User: How can a binder grip a mostly helical site where greasy side chains lie among both positive and negative charges? The target is a HigA2-like helix-turn-helix domain-containing protein from Halomonas.

Target sequence: MSTASHTCHTDPSDPPPRRCPDLDVRDLEQRTRLMRIITRLIALSDLGNRDIARRAGLPMQKVSDLLAGRLEQLTIDELRTLRRTIDPELTSS

Starting 85-residue minibinder: QELSDDELDEILAEAERLGNKELAFKYHDEYFKYIDKQLKEIRKMEKDGKSREEIRKAIRKLLKFNREFAPKTFRLFRRVARKNQ

Predicted complex (target, then binder):
């Protein structure tokens, strides 16, 4: 039941750390630009949260994070999917 | 200039009271301008050779600010922008 291990699995003998990059300024800049576009498009639409999640194929929690502006909770790929789903000029049939 | 909770609440209340979509879009854009400015300052820290730890601390501070203020800003923005539709 308990998975109490917090030990980061690092291997100093070979490749440099394989740890996930924590925070990347360039990544955050891209997320910020996407978030601005997406939240603006949502405000101009009639879409509700459930409609957004259904069309984008994302959990409702991700839509909640989007609408709360939580930059660290959505990946760039998720934001691109949201933009494509919501922007009528980018929507493919 | 740093936004306070009282200033944000006053701006949001005014936009909502007026039902002014243009004002709501303007404040939404100003919020993103502020975030973008902060990211540019962190990029400058990288160019100036600041340590990885200093840069990480600056990023965490920006994300903490964003978690505190973005929900109120985005909630009001969406509500006002959709009013009368």
């Amino acid at each position: 039941m308990s998975t109490a291990s917090h030990t980061c699995h690092t291997d100093p003998s070979d490749p440099p750390p394989r740890r996930c990059p924590d925070l990347d300024v360039r990544d955050l800049e891209q997320r910020t630009r996407l978030m601005r576009i997406i939240t603006r498009l949502i405000a101009l639409s009639d879409l509700g949260n459930r409609d957004i999640a259904r069309r984008a194929g994302l959990p409702m929690q991700k839509v909640s994070d989007l609408l709360a502006g939580r930059l660290e909770q959505l990946t760039i790929d998720e934001l691109r999917t949201l933009r494509r789903t919501i922007d009528p000029e980018l929507t493919s049939s | 200039q740093e936004l306070s909770d009282d200033e944000l609440d006053e701006i949001l209340a005014e936009a909502e009271r007026l039902g002014n979509k243009e004002l709501a879009f303007k404040y939404h854009d100003e919020y993103f301008k502020y975030i973008d400015k902060q990211l540019k300052e962190i990029r400058k820290m990288e160019k100036d050779g600041k340590s990885r730890e200093e840069i990480r601390k600056a990023i965490r501070k920006l994300l903490k600010f964003n978690r505190e203020f973005a929900p109120k800003t985005f909630r009001l923005f969406r509500r006002v922008a959709r009013k009368n539709q």

Expert: It has to cover nonpolar surface while leaving charged groups with partners or water. All structures and binding effects here come from computation, not measurement. Each mutant is made from, and compared with, the best binder so far, the working design. Residues belong to the binder unless marked as the target's.

User: Y31, in helix 2, has no steady target contact. Would Y31M mature affinity?

Expert: No, predicted affinity stays flat. Methionine finds no partner either, which may explain the indifference. The starting design stays.

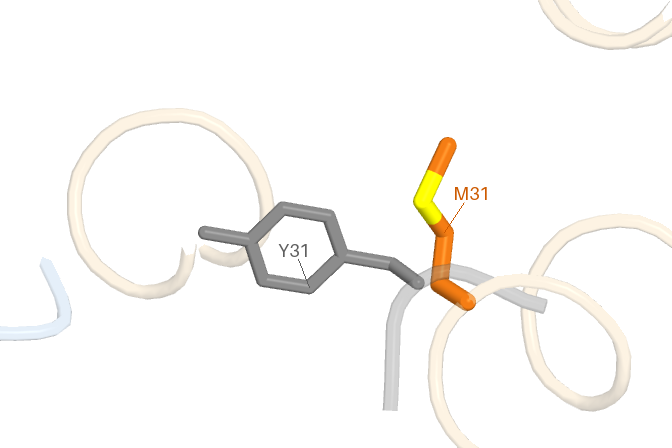
Y31M has no target residue near enough to draw; close-ups show old side chains gray, new ones orange and target residues blue. Here and below, any dashes link polar atoms that lie close in one sampled model; the description keeps to bonds found in a majority of the models.

User: R78, in helix 3, hydrogen-bonds to the target's N49 and L47 backbone and rests against its L67. Does R78Q weaken or strengthen association?

Expert: It weakens it, in the prediction. Glutamine only grazes target I42 and L67, probably being too short to keep those bonds.

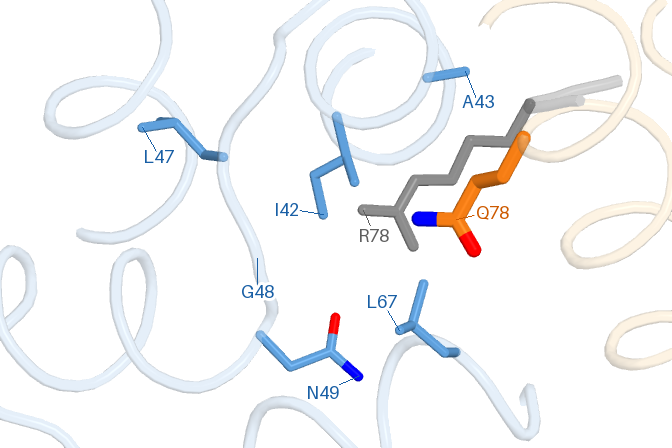
R78Q beside target I42, L47, N49 and L67.

User: P71, in helix 3, lies against target A68. Does P71V give better affinity?

Expert: Yes, better predicted affinity, and this becomes the working design. Valine keeps that contact, while L62 gains one with target L28 and D29 loses its salt bridge to target R36. Replacing proline may help by restoring a backbone hydrogen bond within the helix.

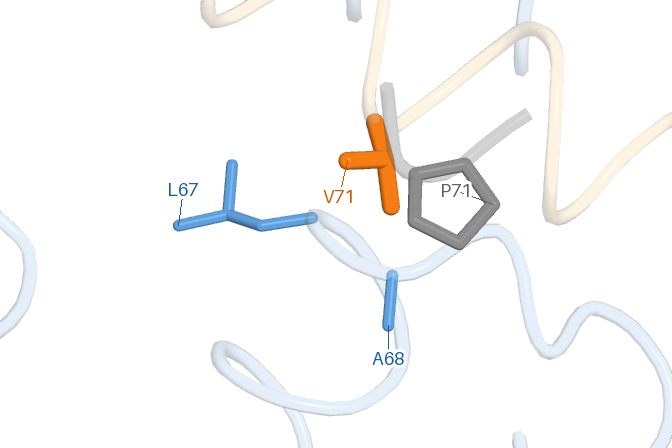
P71V beside target L67 and A68.

User: In helix 3, L63 skims target L23, L28, L71 and E72, while F74 covers target M35, T39, I42 and L67. Is the binder worse after L63Y with F74D?

Expert: No, it is predicted to bind better, and both changes carry forward. Tyrosine settles against target P21, L28, L71 and E72, whereas aspartate only brushes target L67. The new packing may outweigh the lost ring, but neither change is tested alone.

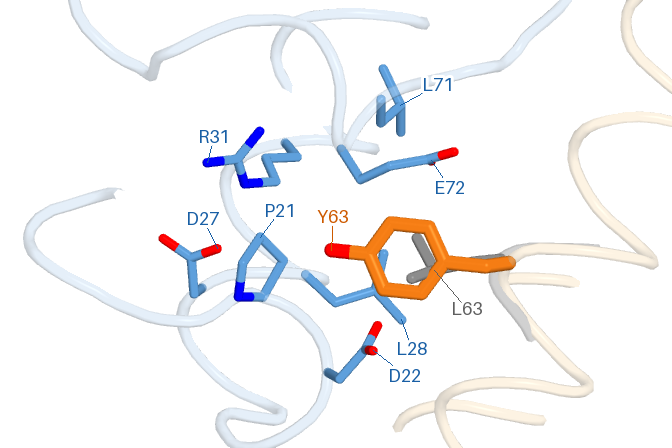
L63Y among target P21, L28, L71 and E72.

User: In helix 2, F25 lies against target R40, A43 and L44, and D36 grazes target R36. Is F25D with D36E an improvement?

Expert: No, a large predicted step backward. D25 trades packing for a salt bridge to target R40, and E36 approaches the like-charged target E29. Either could contribute.

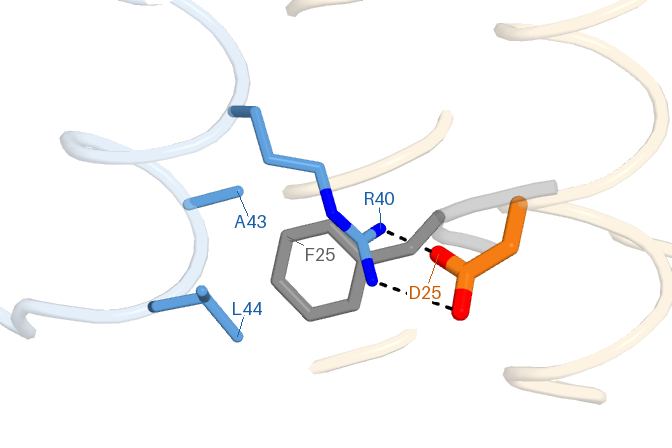
F25D beside target R40, A43 and L44.

User: R67, in helix 3, contacts the target's G69 and R70 and forms a salt bridge with its E72. Does R67K make a better or worse binder?

Expert: Neither; predicted binding stays comparable. Lysine keeps those contacts, suggesting that either positive side chain serves. Arginine stays.

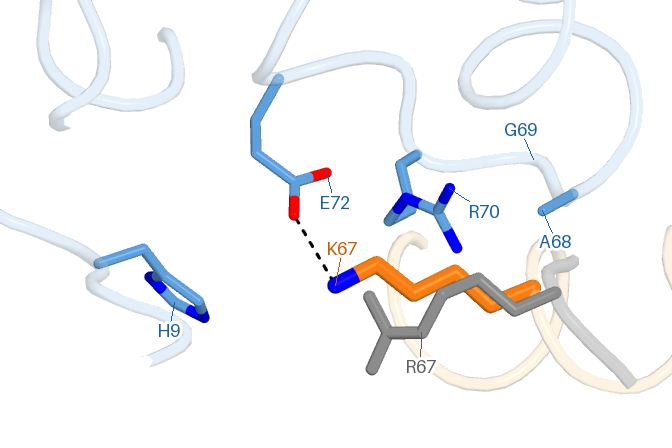
R67K beside target G69, R70 and E72.

User: Would D36E with R67D mature affinity, given D36's faint contact with target R36 and R67's bridge to target E72?

Expert: No, it erodes predicted affinity. The binder shifts, and E36 pairs with target R36, but D67 sits near target E72, where repulsion plausibly outweighs that gain.

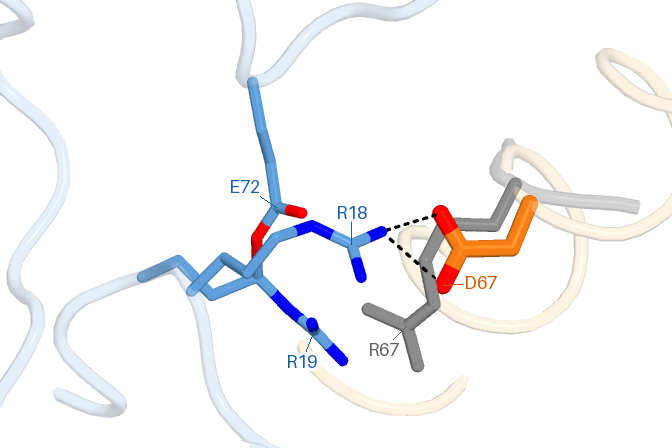
R67D with target R18, R19 and E72, the old binder overlaid on the new pose.

User: R17 in helix 1 and K33 in helix 2 lack steady target contacts. Does R17N with K33D weaken or strengthen association?

Expert: It does neither in the model, so neither change is kept. N17 remains unengaged, while D33 bridges to target R36, perhaps gaining little over contact with water.

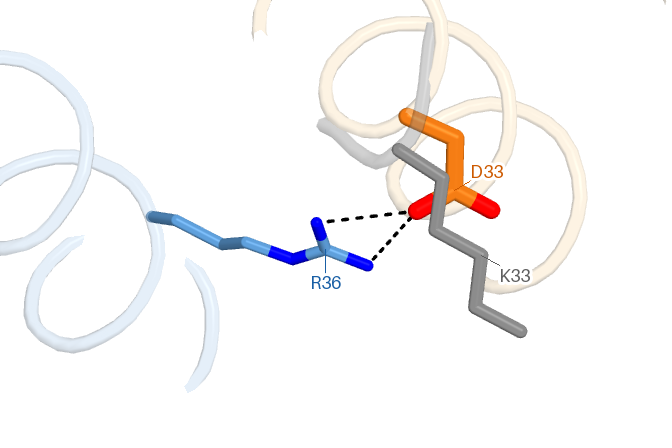
K33D beside target R36.

User: H28, in helix 2, touches the target's R36 and R40 and hydrogen-bonds to its T39. F77, in helix 3, meets target A43. Does H28L with F77M give better affinity?

Expert: No, much poorer predicted affinity. L28 touches target T39 and R40 without the hydrogen bond, and M77 still meets target A43. Losing that bond or either ring could be responsible.

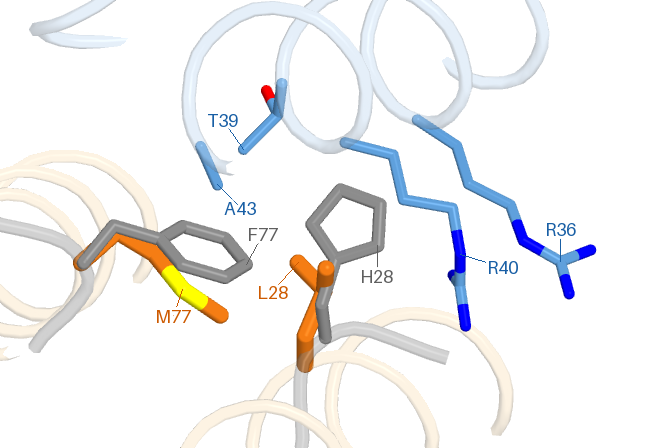
H28L and F77M with target R36, T39, R40 and A43.

User: Is the binder worse after R67D alone, which replaces the partner of target G69, R70 and E72?

Expert: Yes, it is predicted to bind far worse. The packing and salt bridge disappear, leaving aspartate near the negative target E72. Since lysine is tolerated, charge reversal is the likely cause.

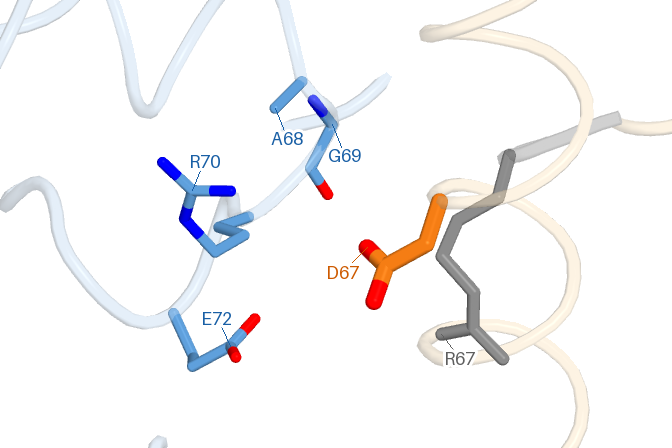
R67D beside target G69, R70 and E72.

User: F25 covers target R40, A43 and L44, while R78 now only grazes target N49. Is F25D with R78E an improvement?

Expert: No, a predicted step backward. D25 scarcely reaches target R40, and E78 has no steady partner. Lost aromatic packing is a plausible cause, though it is not isolated.

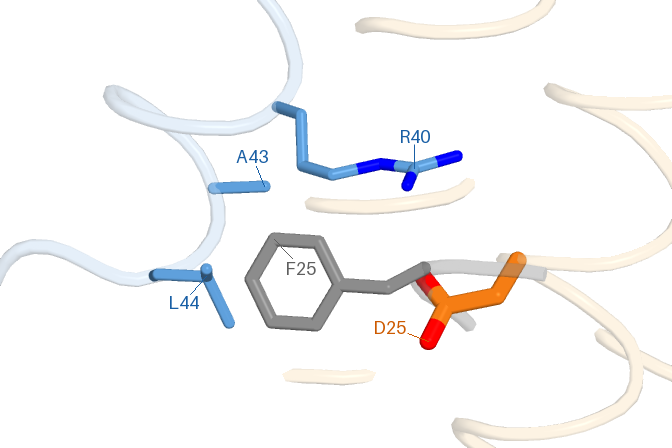
F25D near target R40, A43 and L44.

User: In helix 3, R60 bridges to target D22, as R67 does to target E72. Does R60D with R67D make a better or worse binder?

Expert: A far worse one, by prediction. The pose moves and neither aspartate holds a contact, suggesting that the lost bridges help position the helix.

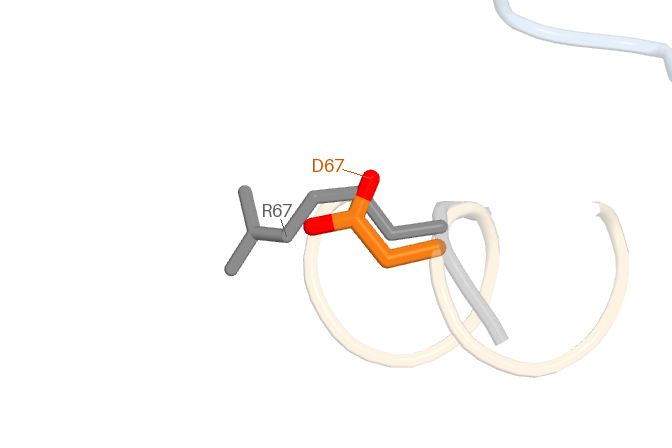
R67D with the old binder overlaid on the new pose and no target residue near enough to draw.

User: D29, in helix 2, again pairs with target R36 in the working design, and F77 meets target A43. Would D29E with F77Y mature affinity?

Expert: No, it sharply erodes predicted affinity. E29 keeps the bridge, while Y77 lies against target L67 instead. These contacts do not explain so large a loss.

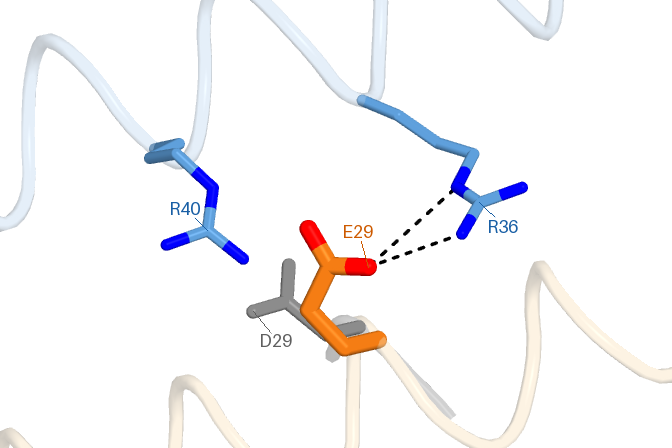
D29E with target R36 and R40, the old binder overlaid on the new pose.

User: Y31 now brushes target M35, and Y63 contacts target P21, L28, L71 and E72. Does Y31W with Y63F weaken or strengthen association?

Expert: It weakens the modelled association. W31 rests on target M35, but F63 retains only target L28. The hydroxyl of Y63 may help seat its ring, although tryptophan could share the blame.

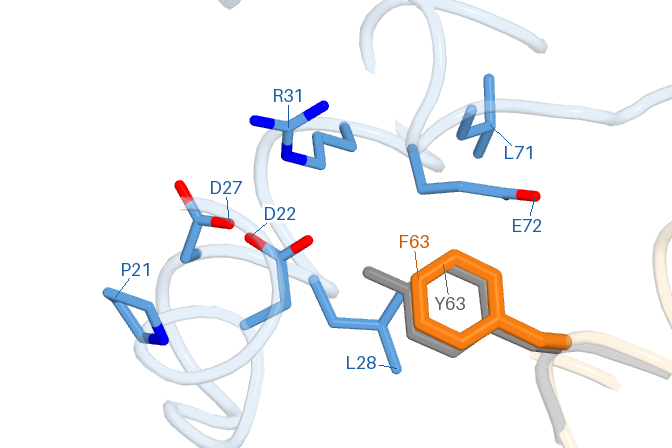
Y63F among target P21, L28, L71 and E72.

User: D29 pairs with target R36, and A70, in helix 3, touches target A68. Does D29E with A70W give better affinity?

Expert: No, far poorer predicted affinity. E29 switches to target R40. W70 spreads over target M35, T39 and L67 through G69, hydrogen-bonding to the backbone of target L66 and L67. Meanwhile, F32, I59 and Y63 lose contacts. The added bulk may disturb the fit, but D29E appears in both this and another large loss.

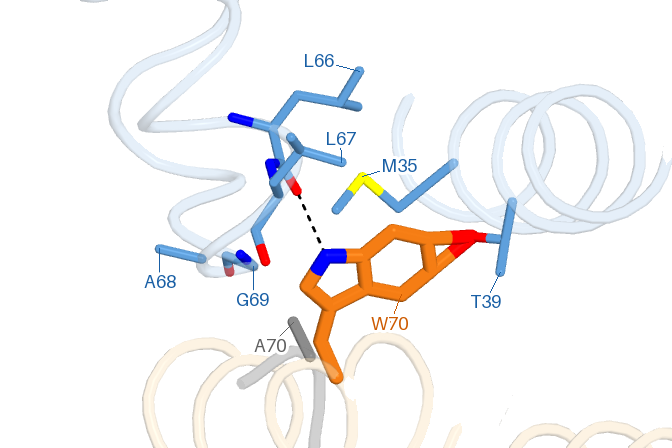
A70W among target M35, T39 and L66 through G69.

User: H28 hydrogen-bonds to target T39 beside target R36 and R40, and I35, also in helix 2, touches target T32. Is the binder worse after H28Y with I35L?

Expert: Yes, it is expected to bind worse. Y28 keeps histidine's partners and adds hydrogen bonds to the backbone of target R36 and R40, but L35 loses contact. Leucine's shape or tyrosine's size may be the cost.

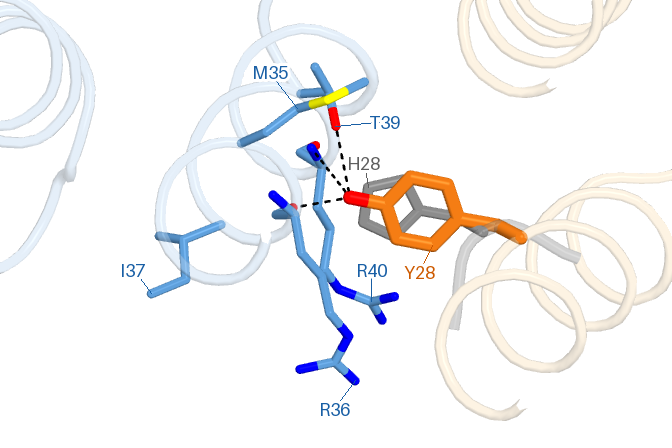
H28Y beside target R36, T39 and R40.

User: A81, in helix 3, has no steady partner. Is A81L an improvement?

Expert: No, the predictions are roughly equal, so alanine stays. Leucine skims target A43, probably too lightly to matter, and H28 loses its hydrogen bond to target T39.

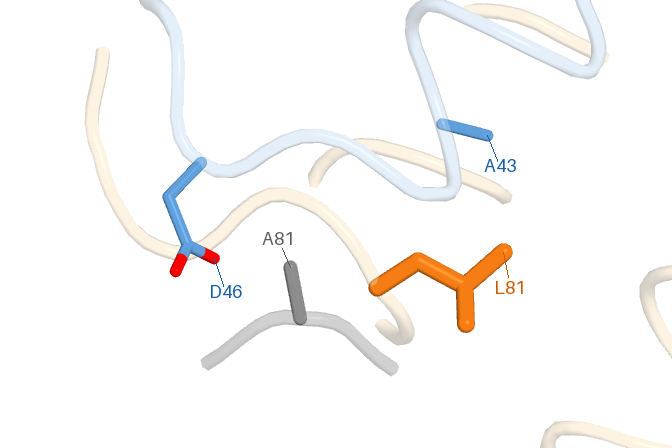
A81L beside target A43 and D46.

User: N66, in helix 3, hydrogen-bonds to the backbone of target G69. Does N66R make a better or worse binder?

Expert: A worse one, as modelled. Arginine keeps that bond and reaches further across the target, hydrogen-bonding to T32, touching M35 and L71, and bridging to E72. However, the binder's I35, L62 and Y63 lose packing, so the longer side chain may unseat its neighbours.

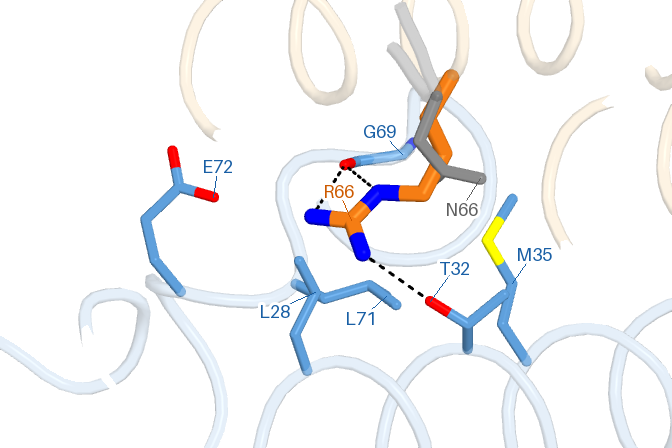
N66R among target T32, M35, G69, L71 and E72.

User: Which design is best overall, and what does this target want?

Expert: The design carrying P71V, L63Y and F74D, which is predicted to bind far better than the start.

Final sequence: QELSDDELDEILAEAERLGNKELAFKYHDEYFKYIDKQLKEIRKMEKDGKSREEIRKAIRKLYKFNREFAVKTDRLFRRVARKNQ

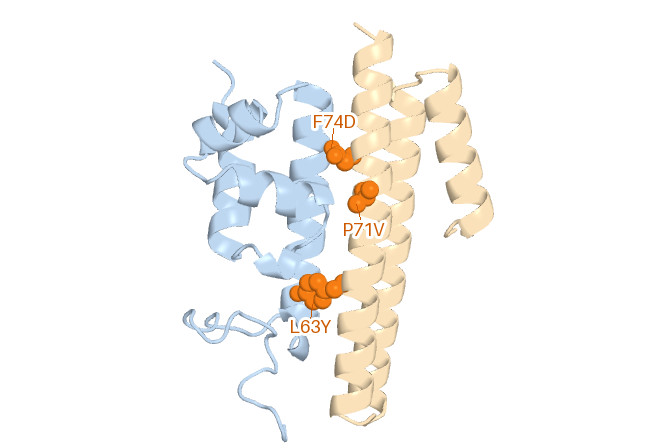
The final complex, with the target pale blue, the binder pale orange and the side chains changed by L63Y, P71V and F74D as orange spheres.

The predictions favor nonpolar packing along helices 2 and 3, supported by matched charges. The clearest preferences are a positive side chain at 67, facing target E72, valine over proline at 71, and asparagine over arginine at 66.

Paired changes suggest, less firmly, tyrosine at 63, phenylalanine at 25 and 77 around target A43, histidine at 28, isoleucine at 35 and a small residue at 70. They also support keeping D29 opposite target R36 and R60 opposite target D22. Positions 31 and 81 tolerate the single changes tried without benefit.

The predictions argue against acidic residues at 67 and probably 25, and against extra bulk at 66 and possibly 70. Added contacts are a poor guide here when they come at the expense of packing already in place.